Binder variants against fungal TRM112

The target is the multifunctional methyltransferase subunit TRM112 from fungi.

Target sequence: MRLITHNMLQCHAKGCDPSQSYPLELKEVQLESLDAEYSEDFIRRLIPKLDWNVLVHTAFALGVAELPKELPDVQDEAFLRKVHQVALETRVKEAQMVCNGCGHVYPIKDGVPNMLLQDNEV

Starting minibinder sequence: DLALEKFLKKIDEAPPSQVYDLGSKFLEENNYPKEAREIFLDEASKFGEENRKDFAKKFLNLIKDFRQ

Here is the predicted structure of the unmutated complex.
Amino acid sequence: MRLITHNMLQCHAKGCDPSQSYPLELKEVQLESLDAEYSEDFIRRLIPKLDWNVLVHTAFALGVAELPKELPDVQDEAFLRKVHQVALETRVKEAQMVCNGCGHVYPIKDGVPNMLLQDNEV
Amino acid sequence: DLALEKFLKKIDEAPPSQVYDLGSKFLEENNYPKEAREIFLDEASKFGEENRKDFAKKFLNLIKDFRQ
Repeated sequence: MRLITHNMLQCHAKGCDPSQSYPLELKEVQLESLDAEYSEDFIRRLIPKLDWNVLVHTAFALGVAELPKELPDVQDEAFLRKVHQVALETRVKEAQMVCNGCGHVYPIKDGVPNMLLQDNEV
Repeated sequence: DLALEKFLKKIDEAPPSQVYDLGSKFLEENNYPKEAREIFLDEASKFGEENRKDFAKKFLNLIKDFRQ
């Protein structure tokens, strides 16, 4: 699961408070790097679509990169390449995704997130 | 967008082995950026059948303005 995917996931368990269903916290994480084709235009257009605070926090917590908390000038190619590396080339291979709102756990195994809920959880 | 809804249903019901081909054709025919196609297909193929549609909807809506 790439970090761009993590940025768009939220808890969907029954009774979870929507205001606390995002982001999912990553615990017991194993990472791997992927190769993805870099496009400056794509990254520049992607950045405003992301939850930036979540990406910055996640990158720091995982030890992947230090991204600025405030969005800099998007003409900085070094910054854009760093966003590309963090969002598109960083894969979560193993983790537990934990909802801090309700405590529900979504496991990631071999890069595959399990977002399934049992019948009593929906 | 009827084409998107039909695609979402197809990809949700498809076995993992068919997701790449179905998605590649749809994304190319609808002029999604090349960079997004590879990311989407890789990520979508990793979700189980029940969750794949929800992921695809979120991702393709996120980048729908990037189409030509």

All structures and binding outcomes described here are computed predictions, not experimental measurements.

Judged against the starting design, D42L confers essentially no change in predicted binding. The binder's D42, in helix 3, forms a salt bridge with target R2, which the leucine only grazes. Binder E38 pairs with R2 in the mutant, and this may make up for the lost charge. The starting design remains the running best.

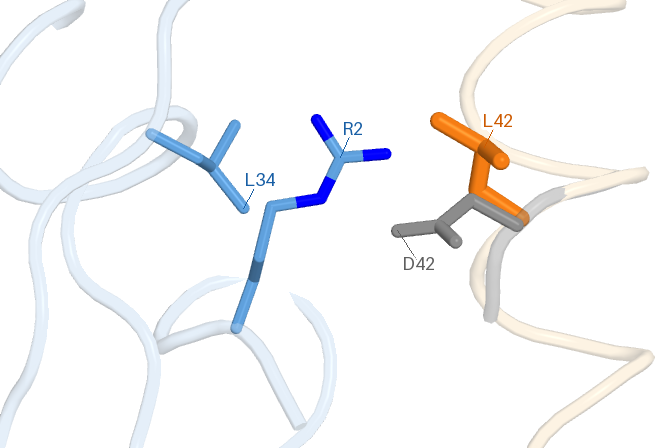
D42L beside target R2 and L34, with the old side chain in gray, the new one in orange and target residues in blue. Each close-up shows one of several predicted models, with close polar atoms joined by dashes; the text follows the consensus of the predictions, so the two can differ.

The F55H mutant is predicted to engage the target less strongly than the running best does. In binder helix 4, F55 rests against target T5 and M8, whereas histidine makes only glancing contact with them. The smaller, more polar ring is probably a poorer cover for this largely nonpolar patch, and F55 stays.

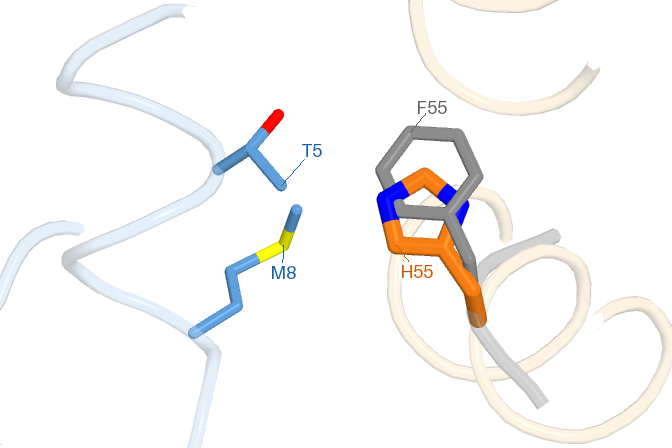
F55H shown with target T5 and M8.

If F59V is built into the binder, the target is expected to find it a far looser partner. F59, one turn further along helix 4, also lies against target M8, and the short, branched valine scarcely reaches that methionine. Together with the previous mutant, this suggests that target M8 needs large hydrophobic side chains around it. The edit is set aside.

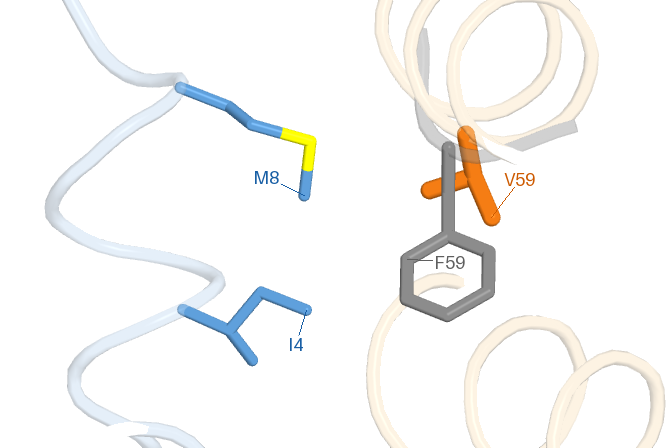
F59V shown with target I4 and M8.

For K58N, the predicted outcome is no real change in affinity. The lysine, in binder helix 4, only brushes target M8 and Q10, and the asparagine is just as marginal against M8. Neither seems to contribute much, so the running best keeps K58.

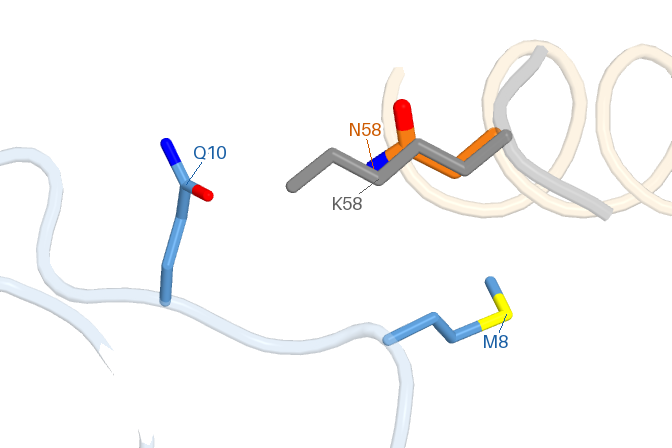
K58N shown with target M8 and Q10.

The A36W mutant is one to drop, with far worse predicted binding than the running best. A36 in binder helix 3 sits against target F42. Tryptophan keeps that contact and extends to target L88, but the neighboring binder E35 loses its hold on target S39 and F42. The bulky ring may crowd this end of the helix out of position, so touching more of the target need not mean fitting it better.

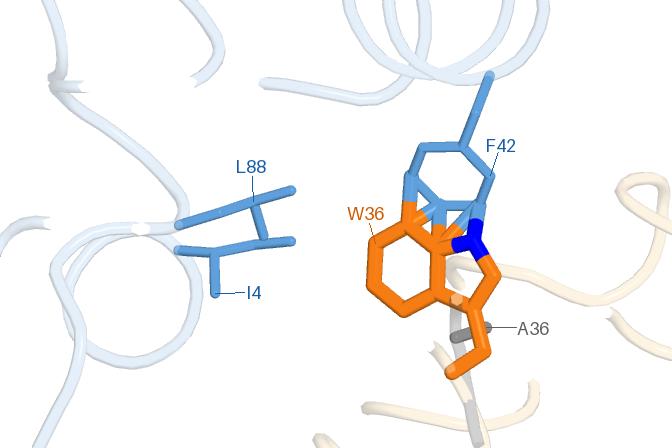
A36W shown with target I4, F42 and L88.

Judged against the running best, K46E confers improved predicted binding. The lysine in binder helix 3 leans on target V112 but places a positive charge near target R91. Glutamate gives up the V112 contact, forms a salt bridge with R91 and hydrogen bonds to the backbone of target M1. Turning a repulsion into an attraction is the likely source of the gain. K46E is carried forward in the new running best.

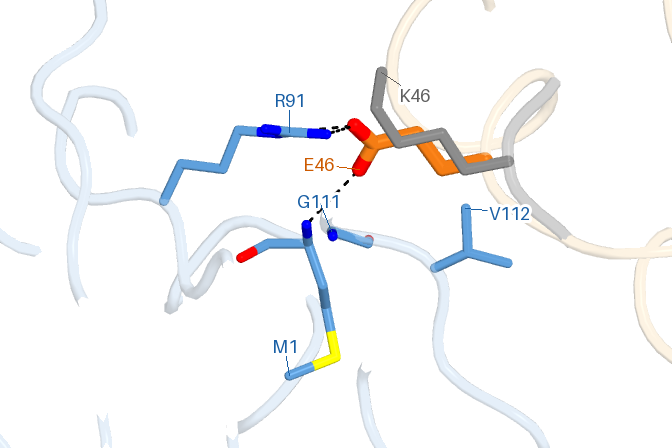
K46E shown with target M1, R91, G111 and V112.

The R67A mutant is modelled to engage the target about as strongly as the running best does. R67, in the binder's C-terminal loop, makes a hydrogen bond through its backbone to target R45, while alanine is left with only faint contact there. A bond so near the end of the chain may be worth little. The edit is not retained.

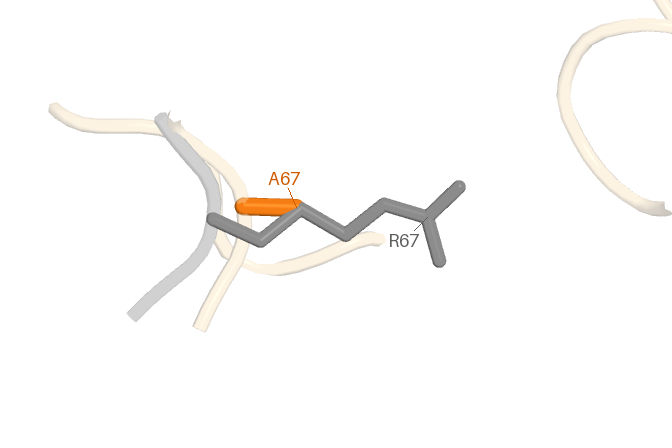
R67A, with no target residue near enough to be drawn.

With N51Q built in, the target is expected to find the binder a tighter partner. N51 in binder helix 4 contacts only target M115. Glutamine, longer by one methylene, lies against both M115 and L116 and hydrogen bonds to the target backbone at P113 and M115. The extra reach appears to seat the side chain better along this target loop. N51Q joins K46E in the running best.

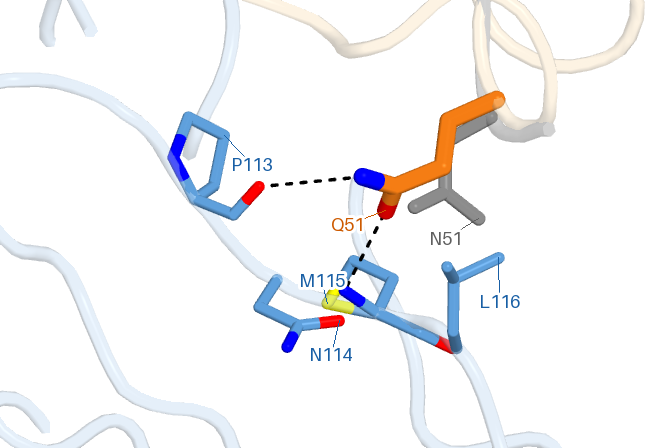
N51Q shown with target P113, N114, M115 and L116.

For I39G, the predicted outcome is a large loss of affinity. In the running best, I39 of binder helix 3 nestles against target F42 and L88. Glycine has no side chain to do so and merely skims target R2. One turn away, binder E43 also loses its packing against target M1 and R2 and its hydrogen bond to the R2 backbone. An emptied hydrophobic site and a more flexible helix could both contribute, and I39 stays.

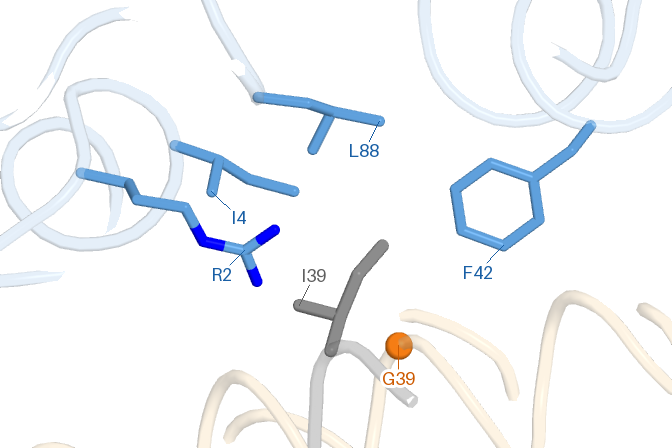
I39G shown with target R2, I4, F42 and L88.

The E35Q mutant brings neither gain nor loss in predicted binding. E35 in binder helix 3 rests on target S39 and F42, close to the like charge of target E37. Glutamine keeps the packing and removes the charge, so the lack of benefit suggests that this repulsion costs little. The running best keeps E35.

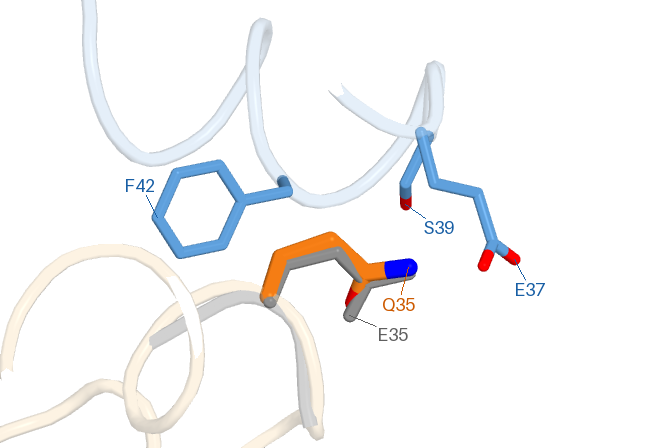
E35Q shown with target E37, S39 and F42.

G48F yields a binder predicted to grip the target more firmly than the running best. G48, in the loop between binder helices 3 and 4, has no lasting contact with the target. Phenylalanine spreads across target V112, N114 and L116. Binder Q51 loses its hydrogen bond to the backbone of target P113, but the newly covered nonpolar surface presumably outweighs that. G48F is carried forward with K46E and N51Q.

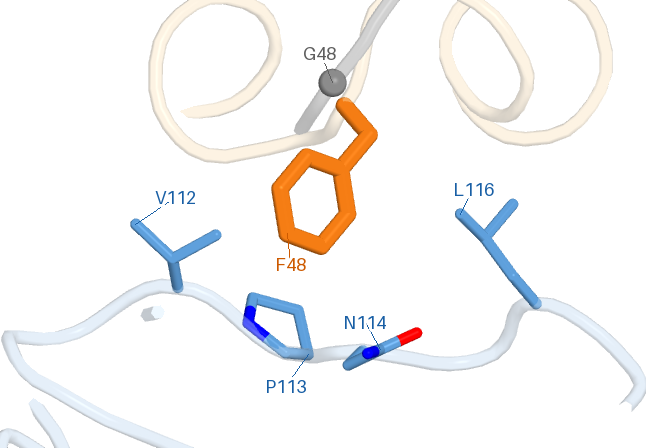
G48F shown with target V112, P113, N114 and L116.

Judged against the running best, E35L confers no appreciable change in predicted binding. Leucine keeps the glutamate's contact with target F42 and removes the like charge near target E37, but it no longer rests on target S39, and binder K34 loses its salt bridge to E37. As with glutamine, removing the charge brings no net benefit, and binder position 35 looks tolerant. The edit is not kept.

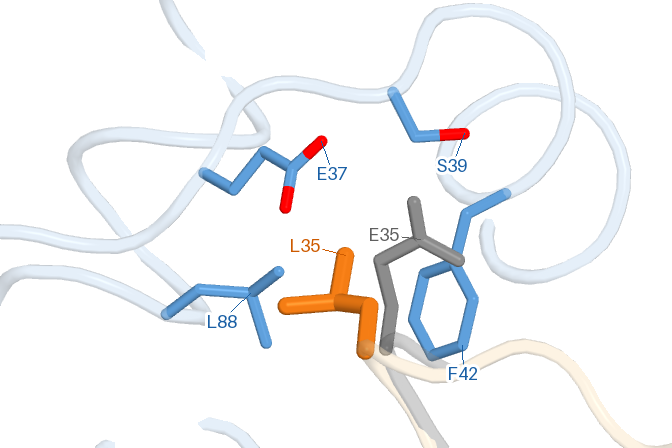
E35L shown with target E37, S39, F42 and L88.

The Q51N mutant, which restores the starting residue, is predicted to engage the target less strongly than the running best does. Glutamine here lies against target M115 and L116. Asparagine stays on M115 and even gains a hydrogen bond to its backbone, but falls short of L116, which binder E50 touches instead. Reaching L116 from position 51 may therefore matter more than backbone hydrogen bonding. Q51 stays.

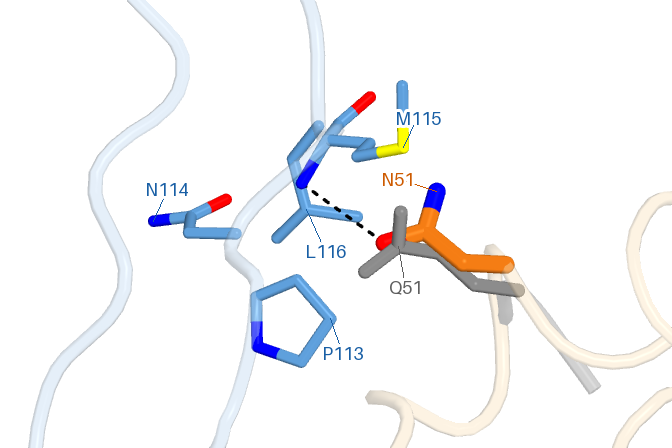
Q51N shown with target P113, N114, M115 and L116.

If Q51M is introduced, the target is expected to find the binder a far looser partner. Methionine keeps the glutamine's contact with target M115 but trades L116 for target L9 and P113. Elsewhere, binder I39 leaves target F42 and binder L62 leaves target I4, although other contacts form. Both asparagine and methionine miss L116, which fits the preference for glutamine, but the contacts do not fully explain a loss this large. The edit is rejected.

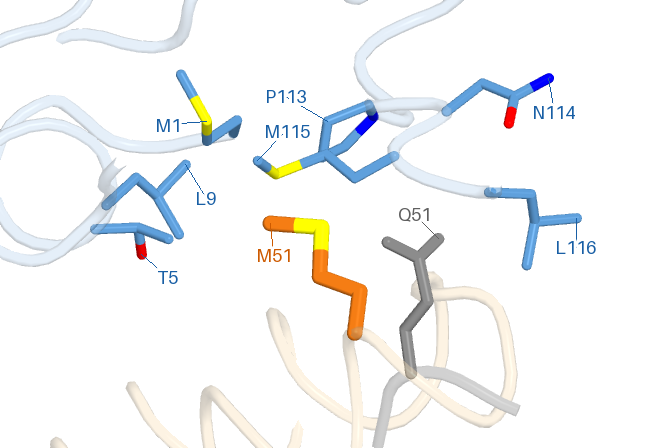
Q51M shown with nearby target residues, including L9, P113, M115 and L116.

For F47Q, the predicted outcome is about the same affinity as the running best. F47, in the binder loop after helix 3, sits against target T5 and P113, while glutamine only brushes those residues and V112. Meanwhile binder Q51 regains its hydrogen bond to the backbone of target P113, and binder D42 and E46 settle against target R2 and G111, respectively. These adjustments may offset the missing ring. The running best keeps F47.

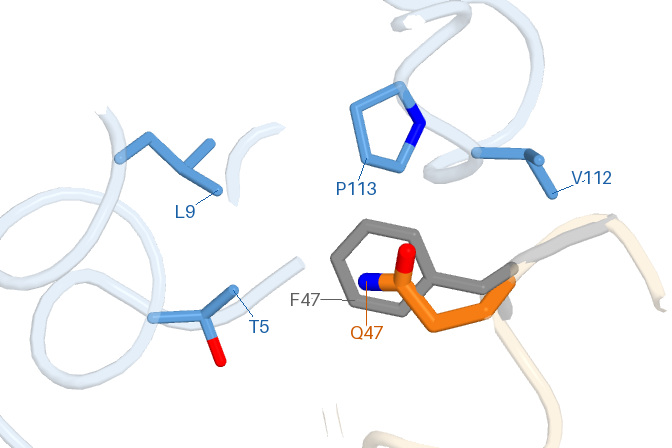
F47Q shown with target T5, L9, V112 and P113.

The I39E mutant is one to drop, as it is predicted to bind far worse than the running best. It puts a charge in binder helix 3 where isoleucine meets target F42 and L88. The mutant cannot be placed reliably on the target, so its contacts are unknown. Burying a carboxylate against nonpolar residues is generally costly, and the glycine and glutamate results both point to a need for a hydrophobic side chain here.

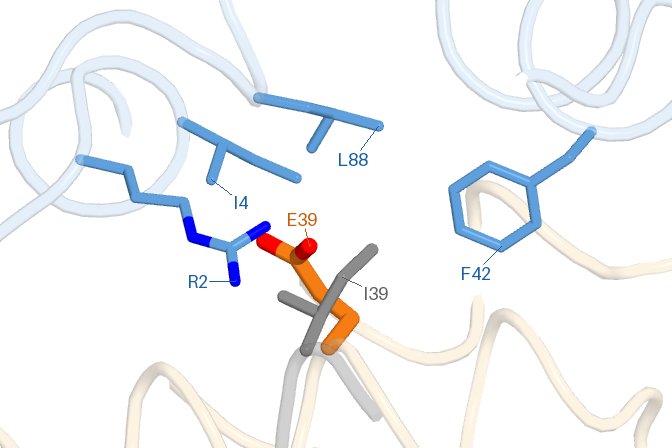
I39E laid onto the earlier design's pose, shown with target R2, I4, F42 and L88.

The best design overall carries K46E, G48F and N51Q. It ranks far above the starting design in predicted binding, and its interface is modelled with confidence.

Final sequence: DLALEKFLKKIDEAPPSQVYDLGSKFLEENNYPKEAREIFLDEASEFFEEQRKDFAKKFLNLIKDFRQ

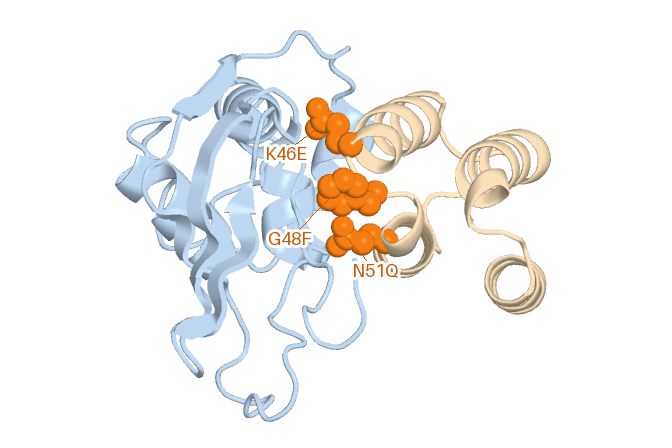
The whole final complex, with the target in pale blue, the binder in pale orange and the side chains that differ from the start as orange spheres.

The predictions favor a binder that covers this target's nonpolar patches with side chains of suitable size. On helix 3, that means a hydrophobic residue such as isoleucine at position 39, against target F42 and L88, with a small residue nearby at 36. On helix 4, it means phenylalanines at 55 and 59 around target M8. Along the target loop from V112 to L116, they favor phenylalanine at binder position 48 and glutamine at 51, both reaching L116. Binder position 46 does better with an acidic side chain facing target R91.

The modelled interface also includes binder E43 against target M1, R2 and T5, and binder L62, D65 and F66 around target R45 and K49, although no mutant tests their importance. Binder positions 35, 42, 47, 58 and 67 each accept the substitutions tried with little predicted effect. The predictions argue against glycine or an acid at binder position 39, tryptophan at 36, a positive charge at 46, asparagine or methionine at 51, and smaller replacements for the rings at 55 and 59.